# A minibinder on methionine–tRNA ligase

The surface we are looking at belongs to methionine–tRNA ligase. It is made of several strands, a short helix and nearby loops, with valines lying among charged side chains. A 79-residue minibinder covers it with two helices and the loop between them.

Target sequence: MTTKKPLSWAEFERVEMRVGTVVSAEPFPEARNPSYRLLFDFGELGQRKTSAQITDKYSPEELVGRQVVAVVNFPPKQIANMMSECLVLGGIEGKIITLLRPDGVVKNGTRVG

Starting binder: GRLSRAERRARIRRIARRILREFAALAQEPSDKPRIVRNARIGLRVVFRRLGARNPSRLADRRGKALWRSITRQNAERQ

Predicted complex (target, then binder):
């Protein structure tokens, strides 16, 4: 299957990706699919919330303290009873999502490119 | 199977040690300490509640104080 239309450098640069740390994770039963509600610290960018369908592979307690990669410049979006403020990135294998993270510890808020 | 009280306490301690180690590693500048400790306390409180700790908030506060001291020592060692 061919990839999507060719990407311009300007289009890639519009996606702002940053490293953050999971501050808290808890079940999000109001969501349509099994999900966690996550709070991240992005350093000087502040804290952001999101939901992610990562219950198949992760327990909440093993997420706390881990660094992740997230897109931080989407408009906020209402998800059930929560305002989602970023998109955490992962490898998608069917319904199983494996989170991306930096290879070593970096400062929260560090750009990803 | 169900965990004994002793096994549950050991699990809580093991998970807390990992979390504290990860948050301490985030301390790259002295000015990071207050935010790191605040965030760790938030996460630990939620984790302790889910794991069945008797007083999750008090335990998270105690562990946060320990983290504060650990980061303070870390910062001093960098000078």
């Amino acid at each position: 299957m061919t990839t999507k239309k060719p990407l311009s450098w300007a289009e890639f640069e519009r996606v702002e990706m940053r490293v953050g740390t999971v501050v808290s994770a808890e079940p999000f039963p109001e969501a349509r699919n099994p999900s966690y509600r996550l709070l991240f610290d992005f350093g000087e960018l502040g804290q952001r919330k999101t939901s992610a369908q990562i219950t198949d592979k992760y327990s909440p307690e093993e997420l706390v303290g881990r660094q992740v990669v997230a897109v931080v410049n989407f408009p906020p979006k209402q998800i059930a009873n929560m305002m989602s403020e970023c998109l955490v990135l992962g490898g998608i294998e069917g319904k199983i999502i494996t989170l991306l993270r930096p290879d070593g510890v970096v400062k929260n808020g560090t750009r990803v490119g | 199977g169900r965990l004994s009280r002793a096994e549950r306490r050991a699990r809580i301690r093991r998970i807390a040690r990992r979390i504290l180690r990860e948050f301490a590693a985030l301390a790259q500048e002295p000015s990071d300490k207050p935010r790191i400790v605040r965030n760790a306390r938030i996460g630990l409180r939620v984790v302790f509640r889910r794991l069945g700790a008797r007083n999750p908030s008090r335990l998270a506060d105690r562990r946060g104080k320990a983290l504060w001291r650990s980061i303070t020592r870390q910062n001093a060692e960098r000078q």

All the structures and binding outcomes here come from computation, not measurement.

At the start, the binder's helix 1 runs across the target's Glu61, Val64, Gly65 and Thr21, while helix 2 lies along Val23 and reaches Asp41, Gln47 and Pro60. Each candidate makes one edit to the incumbent, the best design so far, and is compared with it.

## The N-terminus, helix 2 and the connecting loop

We begin with S4T, after which predicted affinity is about the same. Neither serine nor threonine keeps a steady contact with the target from this N-terminal loop, so the extra methyl group seems to have little to act on. We keep the serine.

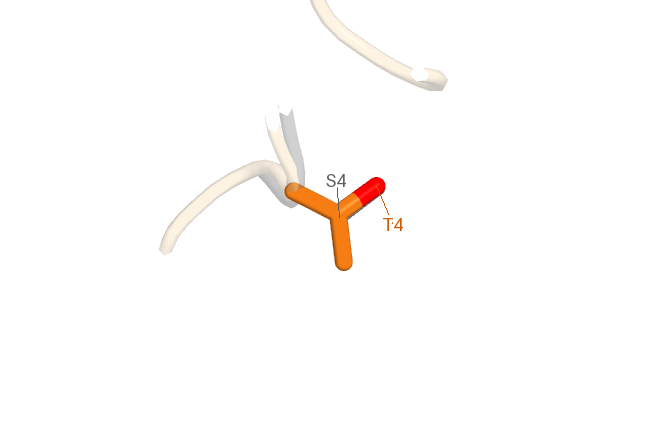
S4T, with no target residue near enough to draw; close-ups show the old side chain in gray, the new in orange and target residues in blue. Here and below, any dashes link polar atoms that lie close in one sampled model; the text goes by what most predictions agree on, which may be fewer bonds.

The N39H substitution sharply reduces predicted affinity. On helix 2, asparagine rests against the target's Val23 and hydrogen-bonds to Asp41 and Gln47. Histidine keeps all of this and packs against both polar partners too, so the contacts don't explain the drop. Perhaps the ring is too bulky for the space.

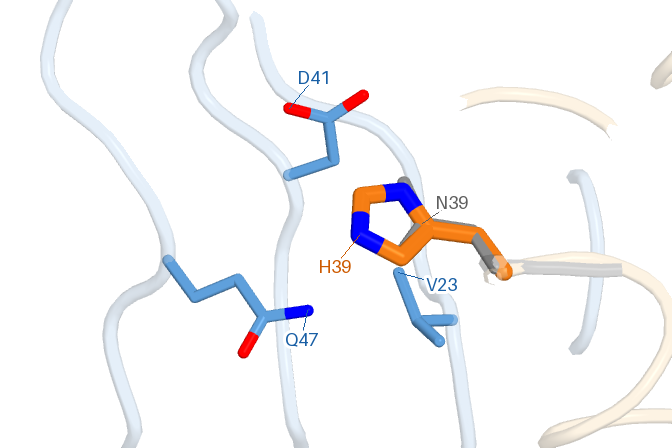
N39H with the target's Val23, Asp41 and Gln47.

With R50K, affinity will probably decrease. Further along helix 2, arginine lies against the target's Pro27 and Pro60. Lysine keeps Pro60 and gains a salt bridge to Glu61, but lets go of Pro27. Arginine's broad, flat end may cover the prolines in a way that a new charge pair cannot replace.

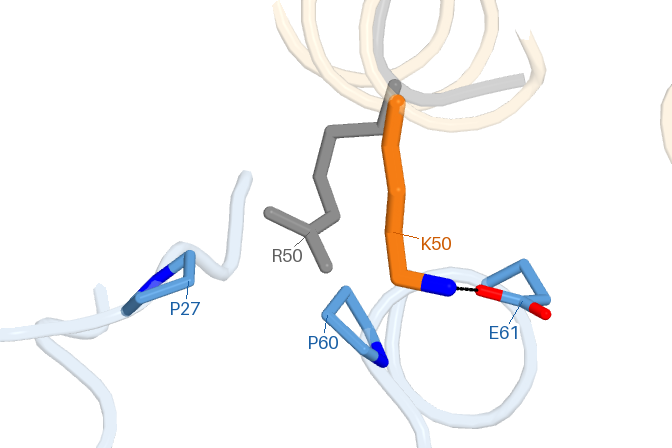
R50K with the target's Pro27, Pro60 and Glu61.

The Q28L variant's affinity is estimated to be higher than the incumbent's. From the connecting loop, glutamine only grazes the target's Val105, Val106 and Lys107, whereas leucine settles against them. Valines and the hydrocarbon stem of a lysine make natural company for leucine, which plausibly outweighs the loss of the binder's Arg35 salt bridge to the target's Asp41. This candidate becomes the incumbent.

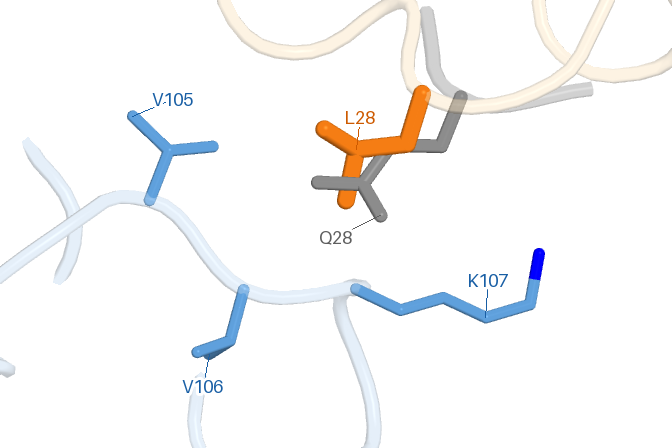
Q28L with the target's Val105, Val106 and Lys107.

## Along the faces of both helices

After R18Y, predicted affinity is lower. This helix 1 arginine hydrogen-bonds to the target's backbone at Glu61 and Val64 and leans on Glu62; tyrosine retains only the Glu62 contact. The binder's Phe23 also loses the target's Thr21, and its Val47 loses Val64. The ring may sit awkwardly here, though lost contacts alone need not be the cause.

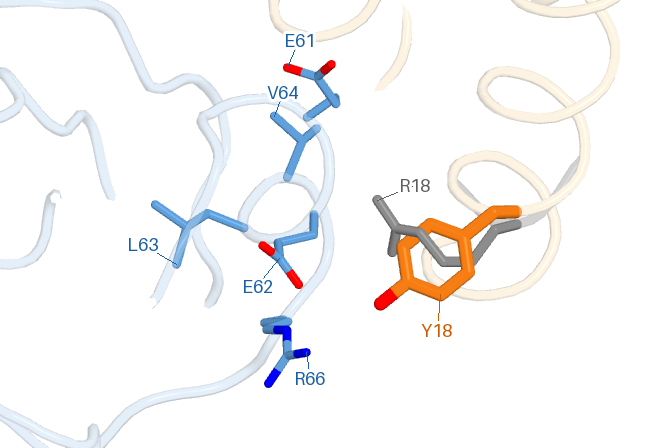
R18Y with the target's Glu61, Glu62 and Val64.

The V46Q substitution is roughly neutral for predicted affinity. Valine, on helix 2, only brushes the target's Ser24, Ala25 and Glu26. Glutamine packs against Ser24 and hydrogen-bonds to Glu26 and the Ala25 backbone. Such bonds may merely replace ones made with water, and the incumbent stands.

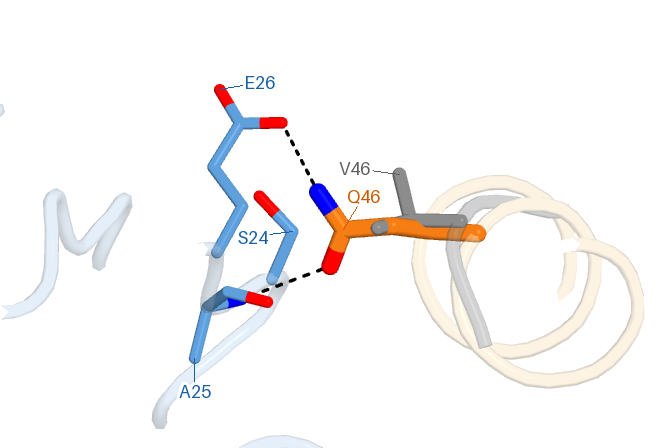
V46Q with the target's Ser24, Ala25 and Glu26.

With L26M, we expect affinity to fall steeply. Both side chains reach from helix 1 to the target's Thr21 and Gln67. Elsewhere, the binder's Arg35 regains its salt bridge to Asp41, while Leu28 slips off the target's Val105. Branched leucine may brace this corner better than flexible methionine, but these small changes hardly explain so large an effect.

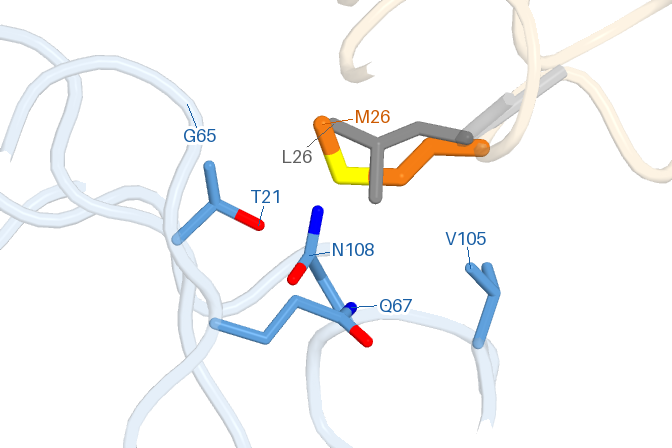
L26M with the target's Thr21, Gln67 and Val105.

The R18N variant's affinity is estimated to be close to the incumbent's, so we keep arginine. Asparagine has no steady target contact, and the binder's Phe23 and Val47 suffer the same losses as with tyrosine. Arginine's backbone hydrogen bonds therefore look dispensable, and tyrosine's penalty more likely reflects its bulk.

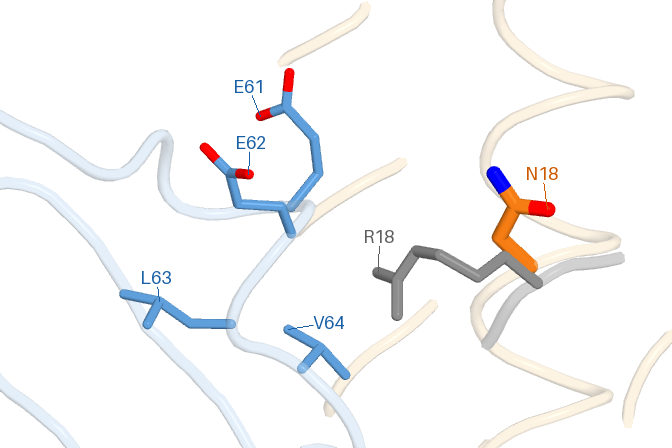
R18N with the target's Glu61, Glu62 and Val64.

## Helix 1 and the loop that follows it

After I19S, predicted affinity is far lower. Isoleucine sits against the target's Val64, and with serine the binder cannot be placed with confidence. A small polar side chain presumably leaves that hydrophobic surface poorly covered.

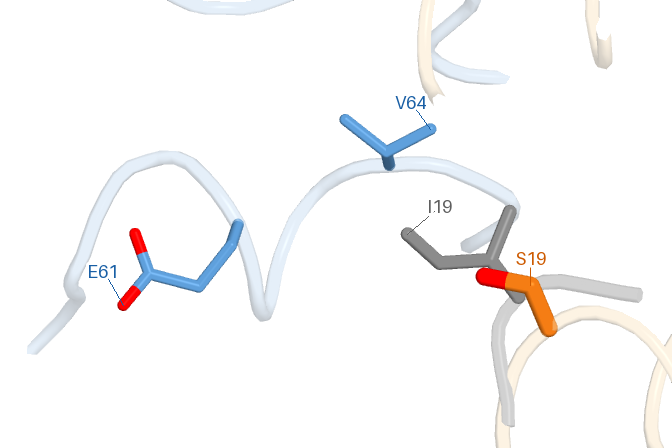
I19S laid onto the earlier design's pose, with the target's Glu61 and Val64.

The F23L substitution greatly reduces predicted affinity. One turn along helix 1, phenylalanine spreads over the target's Thr21, Val64 and Gly65. Leucine is hydrophobic too, yet gives no reliable model of the complex. Glycine leaves the backbone exposed, and a broad, flat ring probably suits that surface.

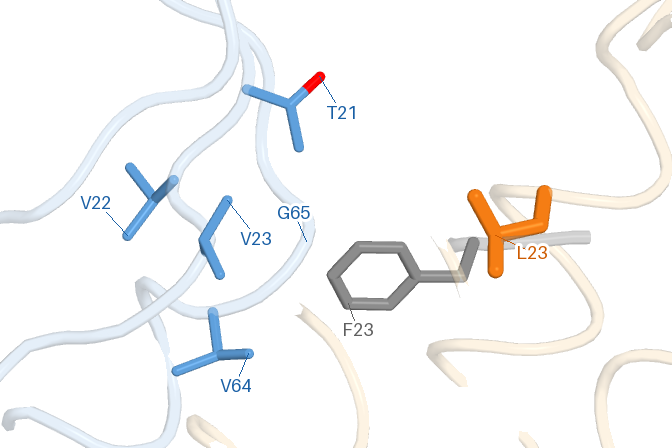
F23L laid onto the earlier design's pose, with the target's Thr21, Val64 and Gly65.

With A25F, affinity will probably drop a long way. This helix 1 alanine just skims the target's Val105, and phenylalanine leaves the binding arrangement uncertain. A light contact need not mean spare room; the ring may crowd the target or the binder's own loop.

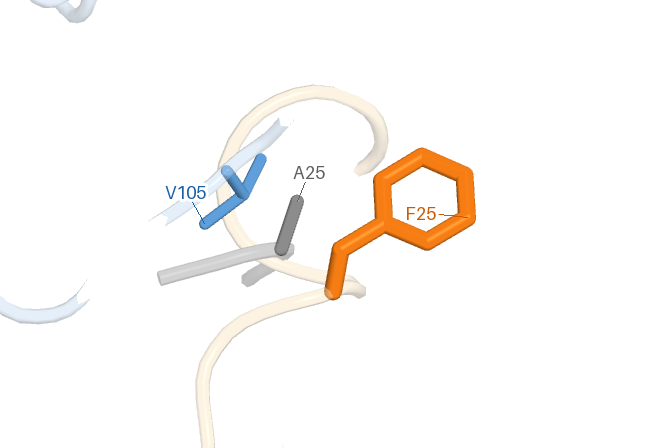
A25F laid onto the earlier design's pose, with the target's Val105.

The L28A variant's affinity is estimated to be below the incumbent's. Alanine gives up leucine's hold on the target's Val105, Val106 and Lys107, while the binder's Arg35 trades packing against Asp41 for a salt bridge. Together with the original glutamine, this suggests the loop needs both reach and hydrophobicity.

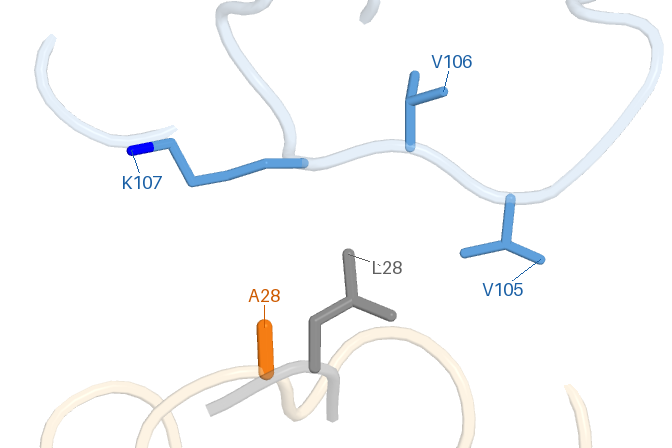
L28A with the target's Val105, Val106 and Lys107.

After F23H, predicted affinity is much lower. Histidine loses the target's Thr21 and makes only glancing contact with Val64 and Gly65, although the binder's Asn39 gains packing against Asp41. Being aromatic is apparently not enough when the ring is smaller and more polar.

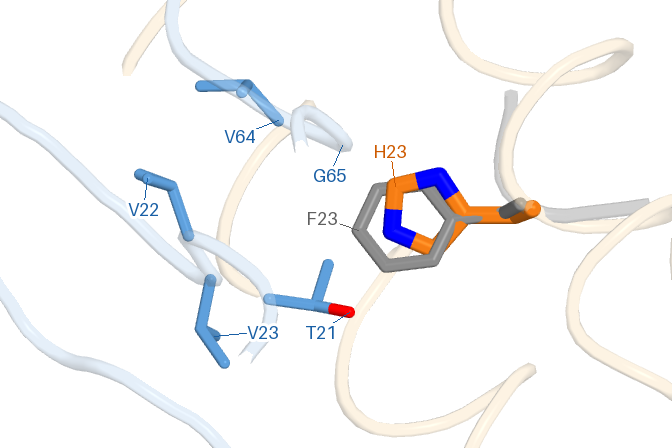
F23H with the target's Thr21, Val64 and Gly65.

## Around the target's Asp41, Val23 and Glu61

The R35L substitution reduces predicted affinity. In the incumbent, this helix 2 arginine lies against the target's Asp41 and Gly43, hydrogen-bonds to that glycine's backbone and forms a salt bridge with Glu44. Leucine scarcely reaches Asp41. This acidic edge seems to prefer a long, positive side chain.

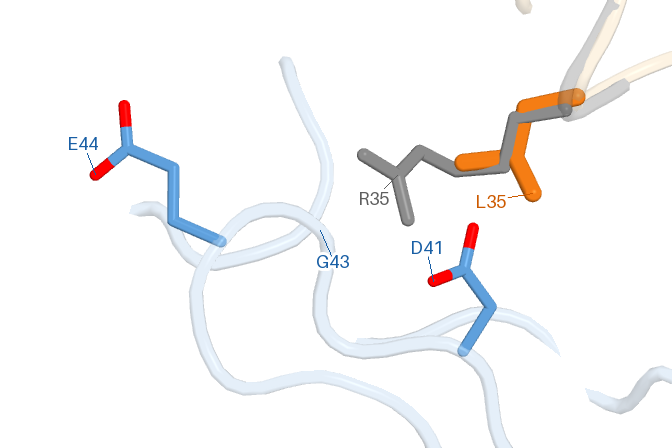
R35L with the target's Asp41, Gly43 and Glu44.

With G43M, affinity is expected to decrease sharply. The binder's Gly43, on helix 2, lies lightly against the target's Val23, Ser24 and Val64, and in the starting design it makes a backbone hydrogen bond with Val23. Methionine yields no trustworthy placement, most likely because its side chain prevents so close an approach.

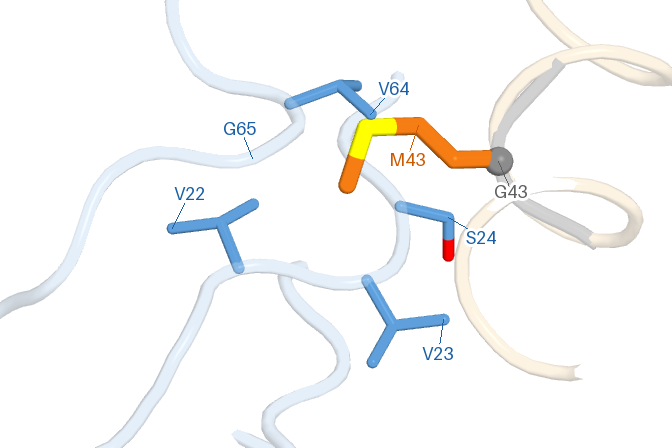
G43M laid onto the earlier design's pose, with the target's Val23, Ser24 and Val64.

The F23I variant's affinity is estimated to be far below the incumbent's. As with leucine, there is no dependable model to replace phenylalanine's packing on the target's Thr21, Val64 and Gly65. Taken with histidine, these results suggest that size, flatness and hydrophobicity matter together.

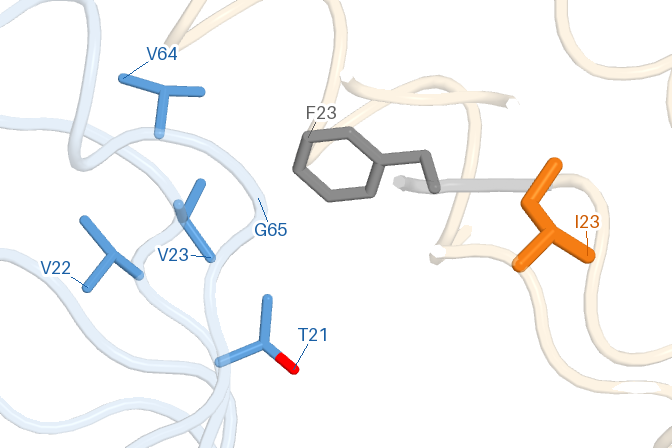
F23I laid onto the earlier design's pose, with the target's Thr21, Val64 and Gly65.

After R49Y, predicted affinity is far lower. This helix 2 arginine has no steady target contact, whereas tyrosine meets the target's Pro60 and Glu61. But the binder shifts, and its Arg35 stops packing against Asp41. The new contact may come at the expense of the overall fit.

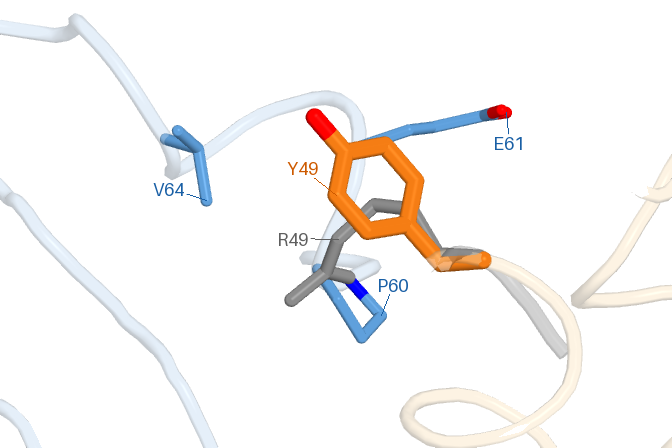
R49Y with the target's Pro60, Glu61 and Val64, the old binder laid onto the new pose.

The E22R substitution enhances predicted affinity. Glutamate, on helix 1, rests against the target's Gly65. Arginine keeps that contact, adds Glu62 and hydrogen-bonds to the backbone of Glu61 and Val64, taking over what the binder's Arg18 now gives up. Since those bonds simply change hands, the gain may come from replacing a negative charge with a positive one beside the target's glutamates. We carry this edit forward.

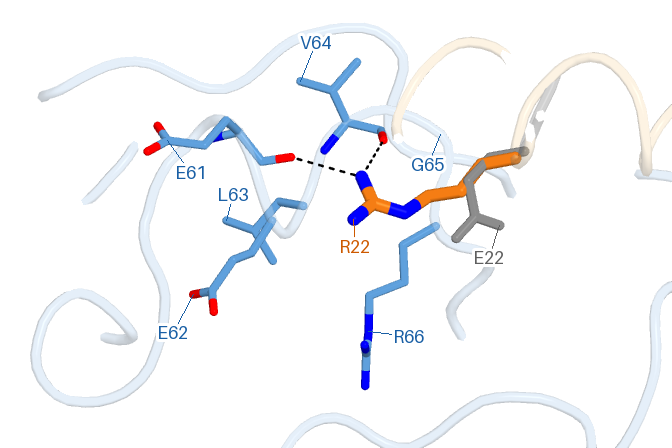
E22R with the target's Glu61, Glu62, Val64 and Gly65.

## The whole interface

The best design overall combines Q28L and E22R. It is predicted to bind better than the starting design, and its interface is modelled with confidence.

Final binder: GRLSRAERRARIRRIARRILRRFAALALEPSDKPRIVRNARIGLRVVFRRLGARNPSRLADRRGKALWRSITRQNAERQ

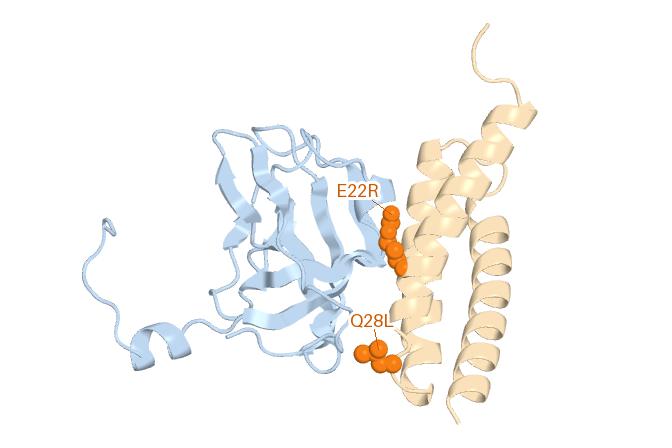
The final complex, with the target in pale blue, the binder in pale orange and the side chains that differ from the start as orange spheres.

So what does this target want? On helix 1, the predictions favor hydrophobic cover: Ile19 on the target's Val64, the large, flat Phe23 over Val64 and Gly65, and branched Leu26 against Thr21 and Gln67. They also favor the binder's Arg22 beside the acidic helix, and its Leu28 on the target's Val105 to Lys107.

On helix 2, they favor Arg35 at the acidic edge around the target's Asp41, compact Asn39 bonding to Asp41 and Gln47, tiny Gly43 against Val23, and Arg50 across Pro27 and Pro60.

Binder positions 4 and 46 tolerate the edits tried, and position 18 tolerates asparagine. The predictions argue against large rings at 18, 25, 39 and 49, bulk at 43, and smaller or more polar side chains at 19, 23 and 28. Throughout, they favor side chains that match the local shape and charge over those that simply add contacts.